Researcher: The target is the glycine cleavage system H protein from Desulfovibrio subterraneus, and the binder is a 74-residue minibinder.

Target sequence: MSELTFPDDILYHPEHTWVRIADDNTAVVGITDFAQEQLGEVAFVDLPSAGAAFGAGDEFGTVESIKAVSSLHMPITGTVTEVNEALGSDPSHVNTSPYGEGWMLRISIAPDADRTQLLNGPAYAAQLK

Starting binder sequence: DDEWDRLERAANRYMEKFRRALREKKDPEEAKADLKKLLALFVKLMSRAKDGRRRKRYRARFRELIREYREIIA

Structure prediction before any mutation:
Amino acid sequence: MSELTFPDDILYHPEHTWVRIADDNTAVVGITDFAQEQLGEVAFVDLPSAGAAFGAGDEFGTVESIKAVSSLHMPITGTVTEVNEALGSDPSHVNTSPYGEGWMLRISIAPDADRTQLLNGPAYAAQLK
Amino acid sequence: DDEWDRLERAANRYMEKFRRALREKKDPEEAKADLKKLLALFVKLMSRAKDGRRRKRYRARFRELIREYREIIA
């Protein structure tokens, strides 16, 4: 089996996005190590504009690799404040650093945003069967 | 001397290698390896592009090659 990494300091959506939520109700979103491995070499990431709002589970963009195209699903309801423009020039950050330089969105969320669909690392890893 | 011209010539060579590997040799693993080299070259070309028109053109060309690969191996 491949060894995949699922950090303990973030939460995971069943559709293979992650979210790191800060105390000031900002958050960062990207795809998981599992998702980047399944996609292979990422060539394009199509992201929304700042100001766009999405509900949990909504498609916010797409990722295209050499072998596949996949929808990107918002892990928590929020409004986009920033997108990672570096991915327009070098999308390989998604493969090499999915939880770091491969980040996709910064968003603002409500303090009481619904988190009931989000999984911790062990729960997310268990579902990948 | 012109780094753009060098990168563009290398990309053209790998595009030809890719199409031969995919269509003539019917070797999808060699074709994939060529496409990975093209991805690295296109990242460099886009970082050196002088305007958005060049960036759009090379993104479109590379997207077309990837689509061709996927259609043939499907």

All structures and binding effects discussed here are computed predictions; none has been measured.

The first design makes three mutations in the binder: L39F and M46D on helix 2, and R59K on helix 3. How does it compare with the starting design?

Modeller: It is expected to be a weaker binder, so the starting design remains the running best. There, L39 packs against the target's A43, M46 lies at the edge of G88 and S89, and R59 packs on F44 while its side chain hydrogen-bonds to the backbone of G88. The model finds no reliable placement for the new design, so its contacts can't be read. Phenylalanine may be too bulky beside A43, but the three mutations can't be separated.

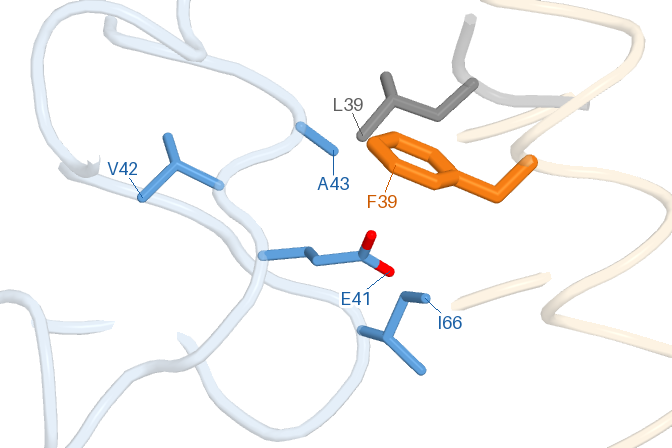
L39F in close-up, with the old side chain gray, the new one orange, and the target's E41, V42, A43 and I66 blue. Here and below, any dashes link polar atoms that lie close in one sampled model; only those that persist from model to model count as bonds in the text.

Researcher: The next design pairs K26R, in a loop, with V43H on helix 2. What does that do?

Modeller: Binding is predicted to stay about the same, and neither mutation is kept. Residue 26 has no steady contact with the target before or after. At 43, valine packs on the target's D90, whereas histidine packs on P91. Nearby, the binder's K36 loses its salt bridge with the target's E41, while M46 gains packing on S89 and I66 on F44. These gains and losses may offset each other.

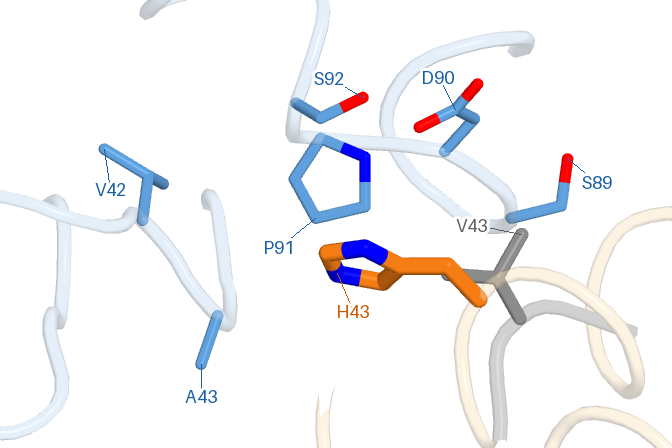
V43H in close-up, with the target's V42, A43, S89, D90, P91 and S92.

Researcher: What about F62L, a single mutation on helix 3?

Modeller: This design is predicted to boost binding, and it becomes the running best, so L62 is carried forward. Both side chains pack on the target's F44, so the contact list doesn't explain the gain. One inference is that the smaller leucine fits better against F44 while staying greasy.

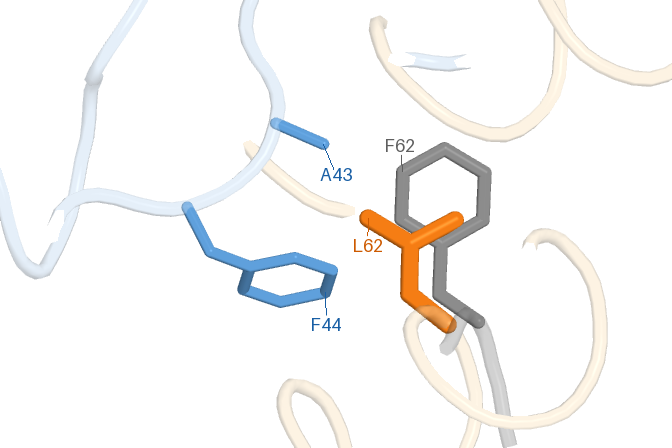
F62L in close-up, with the target's A43 and F44.

Researcher: Now two arginines on helix 3 change, R63E and R70L. Does the interface tolerate that?

Modeller: No, this design is expected to be a much weaker binder, and the running best stands. In it, R63 packs on the target's F44 and forms salt bridges with D46 and E64. R70 packs on E64, I66 and K67, pairs with E64, and hydrogen-bonds through its side chain to the backbone of S65. With both changed, no dependable pose emerges. A likely reason is charge: E63 would face acidic residues, and L70 can't form a salt bridge. The design doesn't show which mutation costs more.

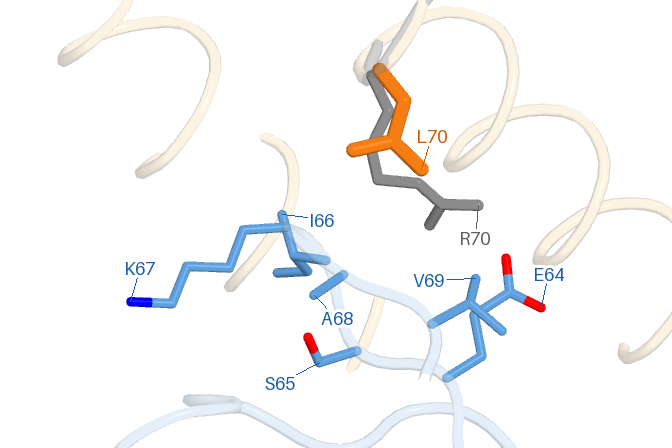
R70L in close-up, the variant laid onto the earlier design's pose, with the target's E64, S65, I66, K67, A68 and V69.

Researcher: R67Q, also on helix 3, comes alone. What happens?

Modeller: The mutation is predicted to diminish binding, so R67 stays. Arginine forms a salt bridge with the target's E64; glutamine only grazes that residue. Glutamine is polar but uncharged, so losing the charge pair probably accounts for at least part of the drop.

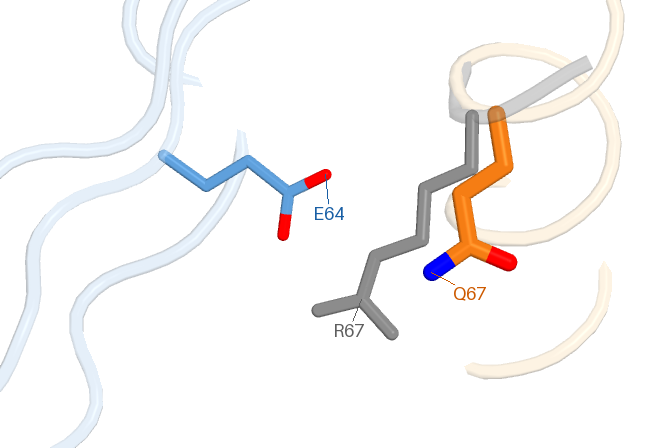
R67Q in close-up, with the target's E64.

Researcher: The next design combines L39I and V43H on helix 2 with I66L on helix 3. Better or worse?

Modeller: It is expected to be a much stronger binder and becomes the running best, carrying all three mutations forward. I39 keeps the packing on the target's A43 and adds I66. H43 trades D90 for packing on F44 and P91, and its side chain hydrogen-bonds to the backbone of A43. L66 keeps its contact with the target's I66 and also reaches A43, F44 and E64. The broader greasy packing probably helps, though credit can't be divided among the three. The gain comes even though R67 loses its salt bridge with E64, so that bridge doesn't seem indispensable in this setting.

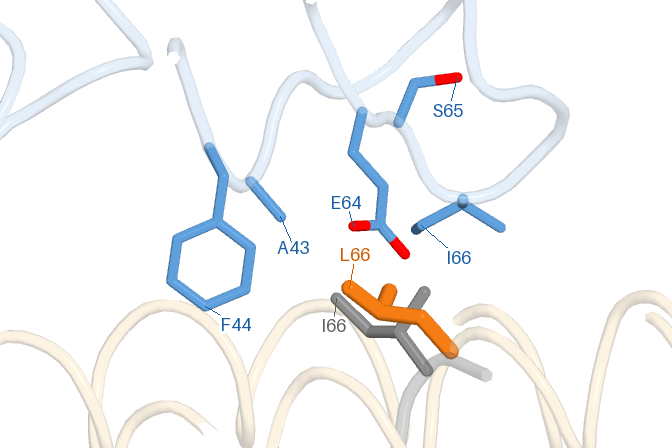
I66L in close-up, with the target's A43, F44, E64, S65 and I66.

Researcher: Next, acids go into two greasy positions: L35D on helix 2 and L66E on helix 3. What is the effect?

Modeller: This design is expected to be a much weaker binder, and the running best doesn't change. L35 packs on the target's I66, but D35 has no steady contact. L66 touches A43, F44, E64 and I66, while E66 keeps only I66. The whole pose shifts: K36 loses both its packing and its salt bridge with E41, and I39 leaves A43. Charged side chains are probably a poor match for this greasy patch, but the two mutations aren't separated.

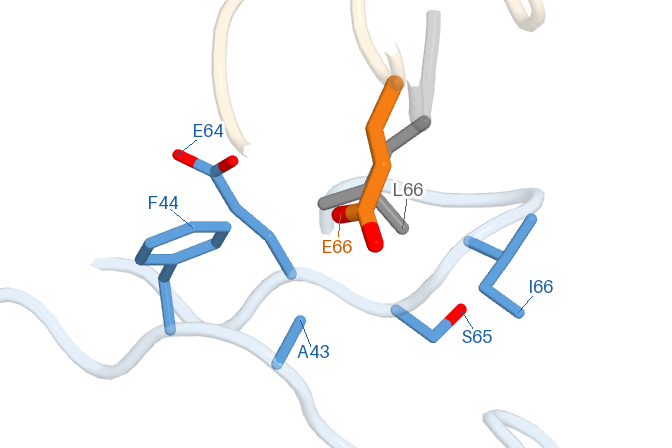
L66E in close-up, with the target's A43, F44, E64, S65 and I66.

Researcher: Y69F removes one hydroxyl group from helix 3. Does it matter?

Modeller: Hardly: binding is predicted to stay about level, and Y69 remains in the running best. Both rings pack on the target's I66, and I39 gains packing on E41. The aromatic ring is retained, so the hydroxyl appears to contribute little here.

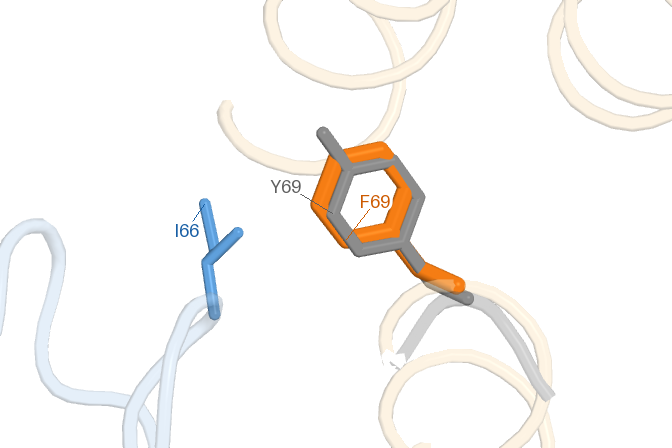
Y69F in close-up, with the target's I66.

Researcher: What if R63Y and Y69V are made together on helix 3?

Modeller: The pair is predicted to diminish binding severely, so neither is adopted. R63 packs on the target's F44 and bridges to D46 and E64, while Y69 packs on I66. The new design has no trustworthy pose. Tyrosine lacks arginine's positive charge, which may explain part of the loss; the share due to the smaller V69 is unknown.

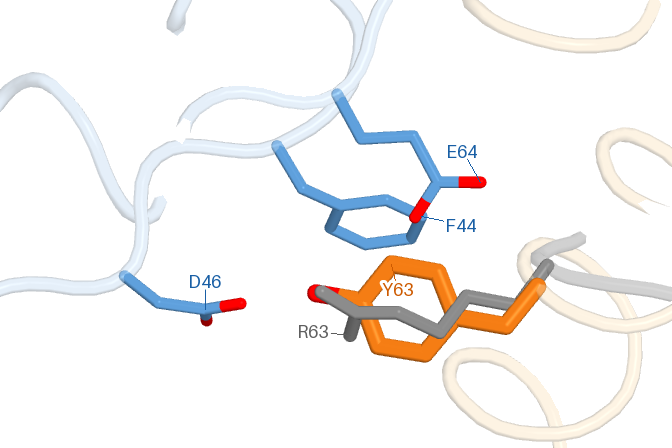
R63Y in close-up, the variant laid onto the earlier design's pose, with the target's F44, D46 and E64.

Researcher: M46L on helix 2 now joins R59K on helix 3. Both look conservative. Are they?

Modeller: Not in combination: this design is expected to be a weaker binder, and the running best holds. M46 only skims the target's F44, and L46 only skims G88. R59 packs on F44 and forms a salt bridge with D46; K59 keeps the packing but not the bridge. H43 and L66 also lose F44, though H43 gains A43 and K36 swaps E41 for I66. The lost bridge may matter, but lysine is also positive, so charge alone isn't the answer.

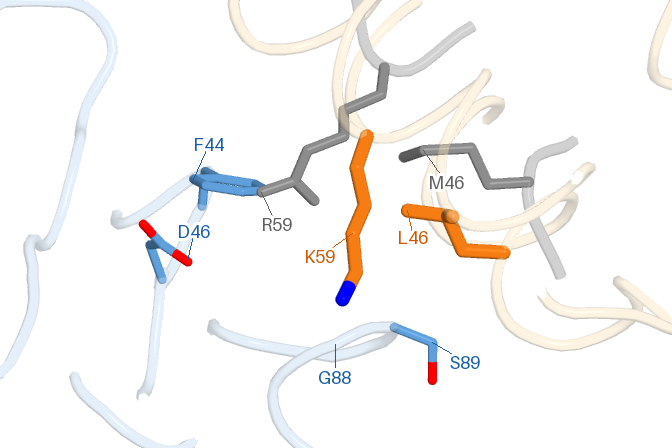
R59K and M46L in close-up, with the target's F44, D46, G88 and S89.

Researcher: Y69F returns, this time with K32E on helix 2. Does the partner change anything?

Modeller: Yes, the pair is predicted to boost binding, and both mutations enter the running best. Residue 32 packs on the target's I66 as lysine or glutamate, and residue 69 does so as tyrosine or phenylalanine. K36 gains packing on I66 but loses its salt bridge with E41, while I39 gains E41. Since Y69F alone left this same background about level, the gain points to K32E or to the pairing. The contacts don't explain why.

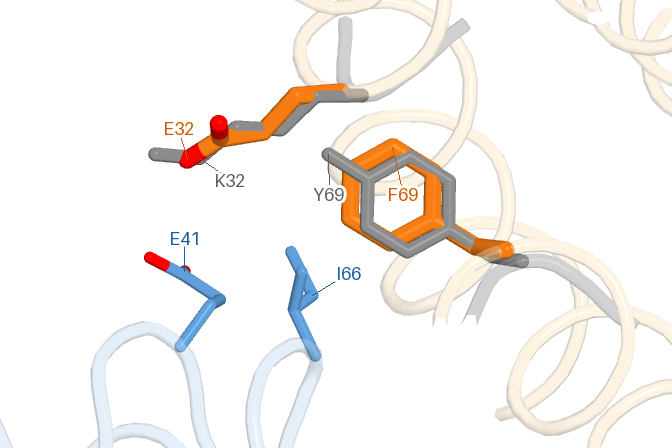
K32E and Y69F in close-up, with the target's E41 and I66.

Researcher: The next design has K26R in the loop, plus A33G and M46L on helix 2. How does it fare?

Modeller: It is expected to be a much weaker binder, so all three are dropped. Residues 26 and 33 have no steady target contact in either version. M46 packs on the target's F44, while L46 packs on S89, and H43 loses F44. Glycine tends to loosen helices, so A33G could harm the binder's shape, but this design doesn't isolate it.

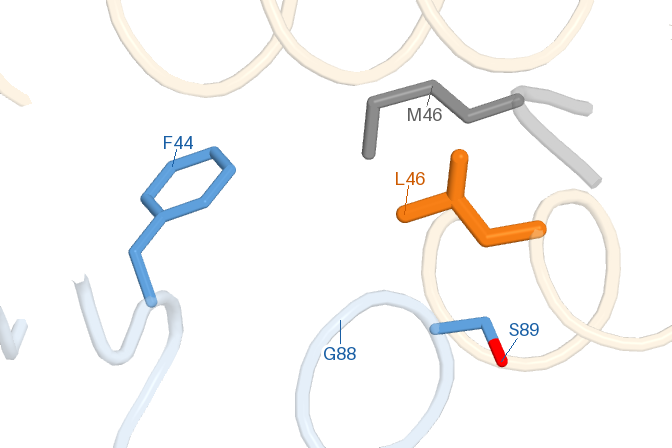
M46L in close-up, with the target's F44, G88 and S89.

Researcher: Three helix 2 mutations follow: K36Q, M46L and S47G. What do they do together?

Modeller: Binding is predicted to remain much as it was, and the running best is kept. Q36 holds onto the target's I66 but loses E41. L46 again exchanges F44 for S89, which G47 now brushes. H43 and L66 lose F44 and I39 loses E41, while H43 gains A43, R63 packs on D46, and R59 hydrogen-bonds through its side chain to the backbone of V45. Those gains may balance the losses. M46L is evidently tolerable in this company.

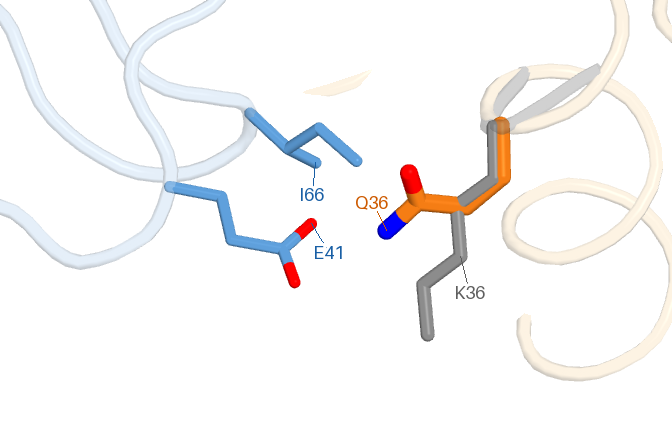
K36Q in close-up, the old binder laid onto the new pose, with the target's E41 and I66.

Researcher: R61D reverses a charge on helix 3. Is it felt at the interface?

Modeller: Apparently not; predicted binding is essentially unchanged, and R61 stays. Neither side chain has a steady contact with the target, which probably explains the indifference.

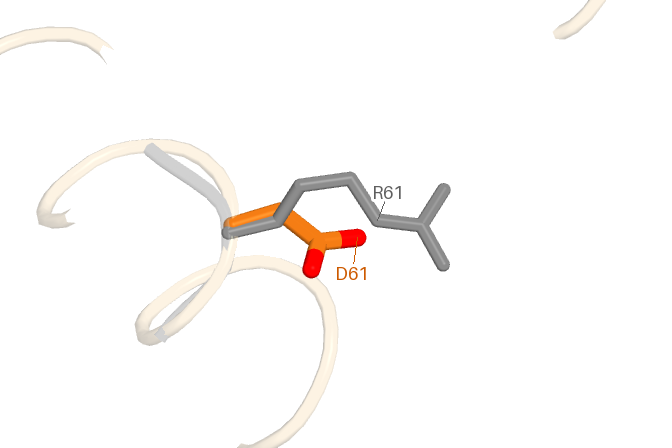
R61D in close-up, with no target residue close enough to be drawn.

Researcher: What about H43W on helix 2 with L66E and R70M on helix 3?

Modeller: This design is predicted to diminish binding greatly, and the running best survives. It gives up H43's contacts with the target's F44 and P91 and its hydrogen bond to the A43 backbone, L66's broad packing, and R70's salt bridge with E64. No convincing pose replaces them. E66 puts a charge in a greasy spot and M70 removes one beside an acid, a plausible double penalty, with W43's part unknown.

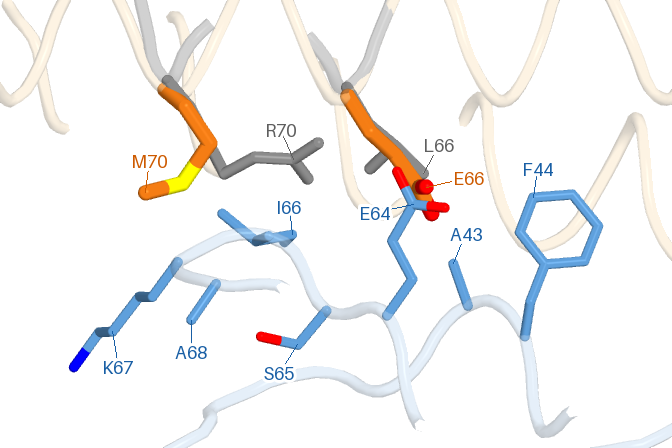
R70M and L66E in close-up, the variant laid onto the earlier design's pose, with the target's A43, F44, E64, S65, I66, K67 and A68.

Researcher: M46L and R59K appear together again, now with N12D on helix 1. Any different?

Modeller: The design is expected to be a much weaker binder, and nothing is carried forward. Residue 12 has no steady target contact either way. L46 leaves the target's F44 and merely brushes G88 and S89; K59 keeps F44 but loses the D46 bridge. K36 and I39 lose E41, and H43 swaps F44 for A43 and S89. R70's new packing on V69 doesn't appear to compensate. Weaker anchoring around F44 and D46 is a reasonable inference, but no single mutation can be blamed.

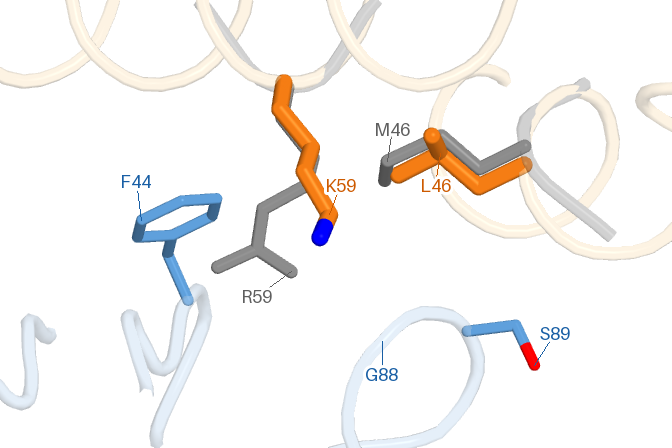
R59K and M46L in close-up, the old binder laid onto the new pose, with the target's F44, G88 and S89.

Researcher: Now bulk and grease: K36V and I39Y on helix 2, R70W on helix 3. Does the target accept them?

Modeller: It doesn't seem to; this design is expected to be a much weaker binder, and the running best remains. K36 packs on the target's E41 and I66, I39 on E41, A43 and I66, and R70 pairs with E64 while holding the S65 backbone. The new design has no pose firm enough to interpret. W70 can't replace arginine's charge, a likely cost, though the other two changes may contribute.

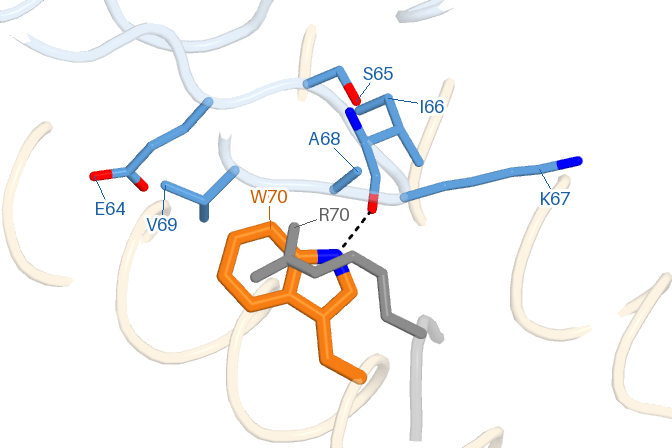
R70W in close-up, with the target's E64, S65, I66, K67, A68 and V69.

Researcher: And H43Q on helix 2 with R59V on helix 3?

Modeller: Together they are predicted to diminish binding strongly, so both are rejected. Q43 retains the side-chain hydrogen bond to the A43 backbone and the packing on the target's P91, but loses F44. V59 still packs on F44 but can't form the salt bridge with D46. E32 also loses I66, and K36 and I39 lose E41. The missing charge at 59 probably hurts, but the effects remain entangled.

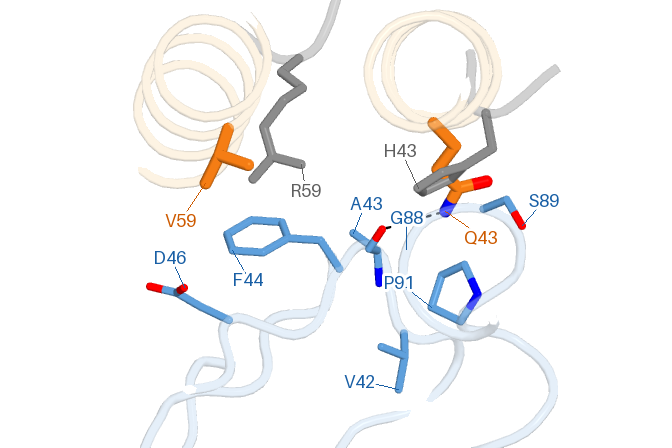
H43Q and R59V in close-up, with the target's V42, A43, F44, D46, G88, S89 and P91.

Researcher: Which design finishes as the overall best, and what does it carry?

Modeller: The one with K32E, L39I, V43H, F62L, I66L and Y69F. It is expected to be a much stronger binder than the starting design.

Final binder sequence: DDEWDRLERAANRYMEKFRRALREKKDPEEAEADLKKLIALFHKLMSRAKDGRRRKRYRARLRELLREFREIIA

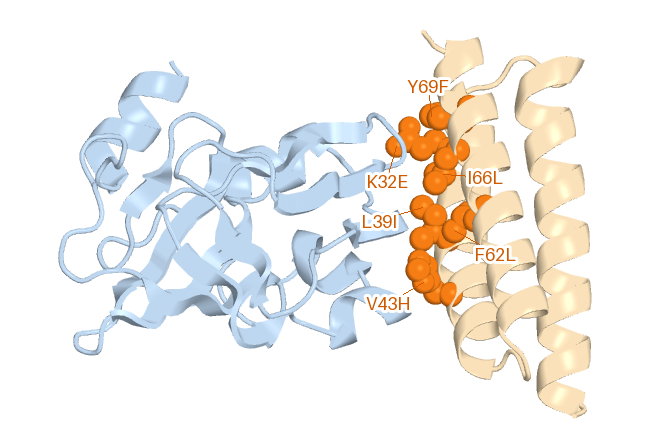
The whole final complex, with the target pale blue, the binder pale orange, and the side chains that differ from the start shown as orange spheres.

Researcher: What, then, does this target want from a binder?

Modeller: The predictions favor a greasy core ringed by positive charge. For the core, they favor leucine at 62 and 66 against the target's F44 and its neighbors, leucine at 35 and isoleucine at 39 near I66 and A43, and an aromatic ring at 69 on I66. Acids at 35 and 66 are best avoided: both designs with L66E fare far worse, though always alongside other changes. Phenylalanine and tyrosine at 39 also appear only in weaker combinations.

Around that core, arginine is favored at 59, 63 and 70, facing the target's acidic D46 and E64. Every replacement tried at these three positions comes in a weaker design, but never alone. R67Q does weaken binding by itself, although the best design does without a steady R67 bridge.

Histidine at 43 suits the stretch from A43 to P91, at least beside I39 and L66. Glutamate at 32 looks helpful for reasons the contacts leave open. Position 46 is more forgiving toward leucine, and position 36 accepts glutamine in one neutral combination. Away from the interface, R61D is harmless, but A33G deserves caution: its companions K26R and M46L each appear in other combinations that leave binding about level.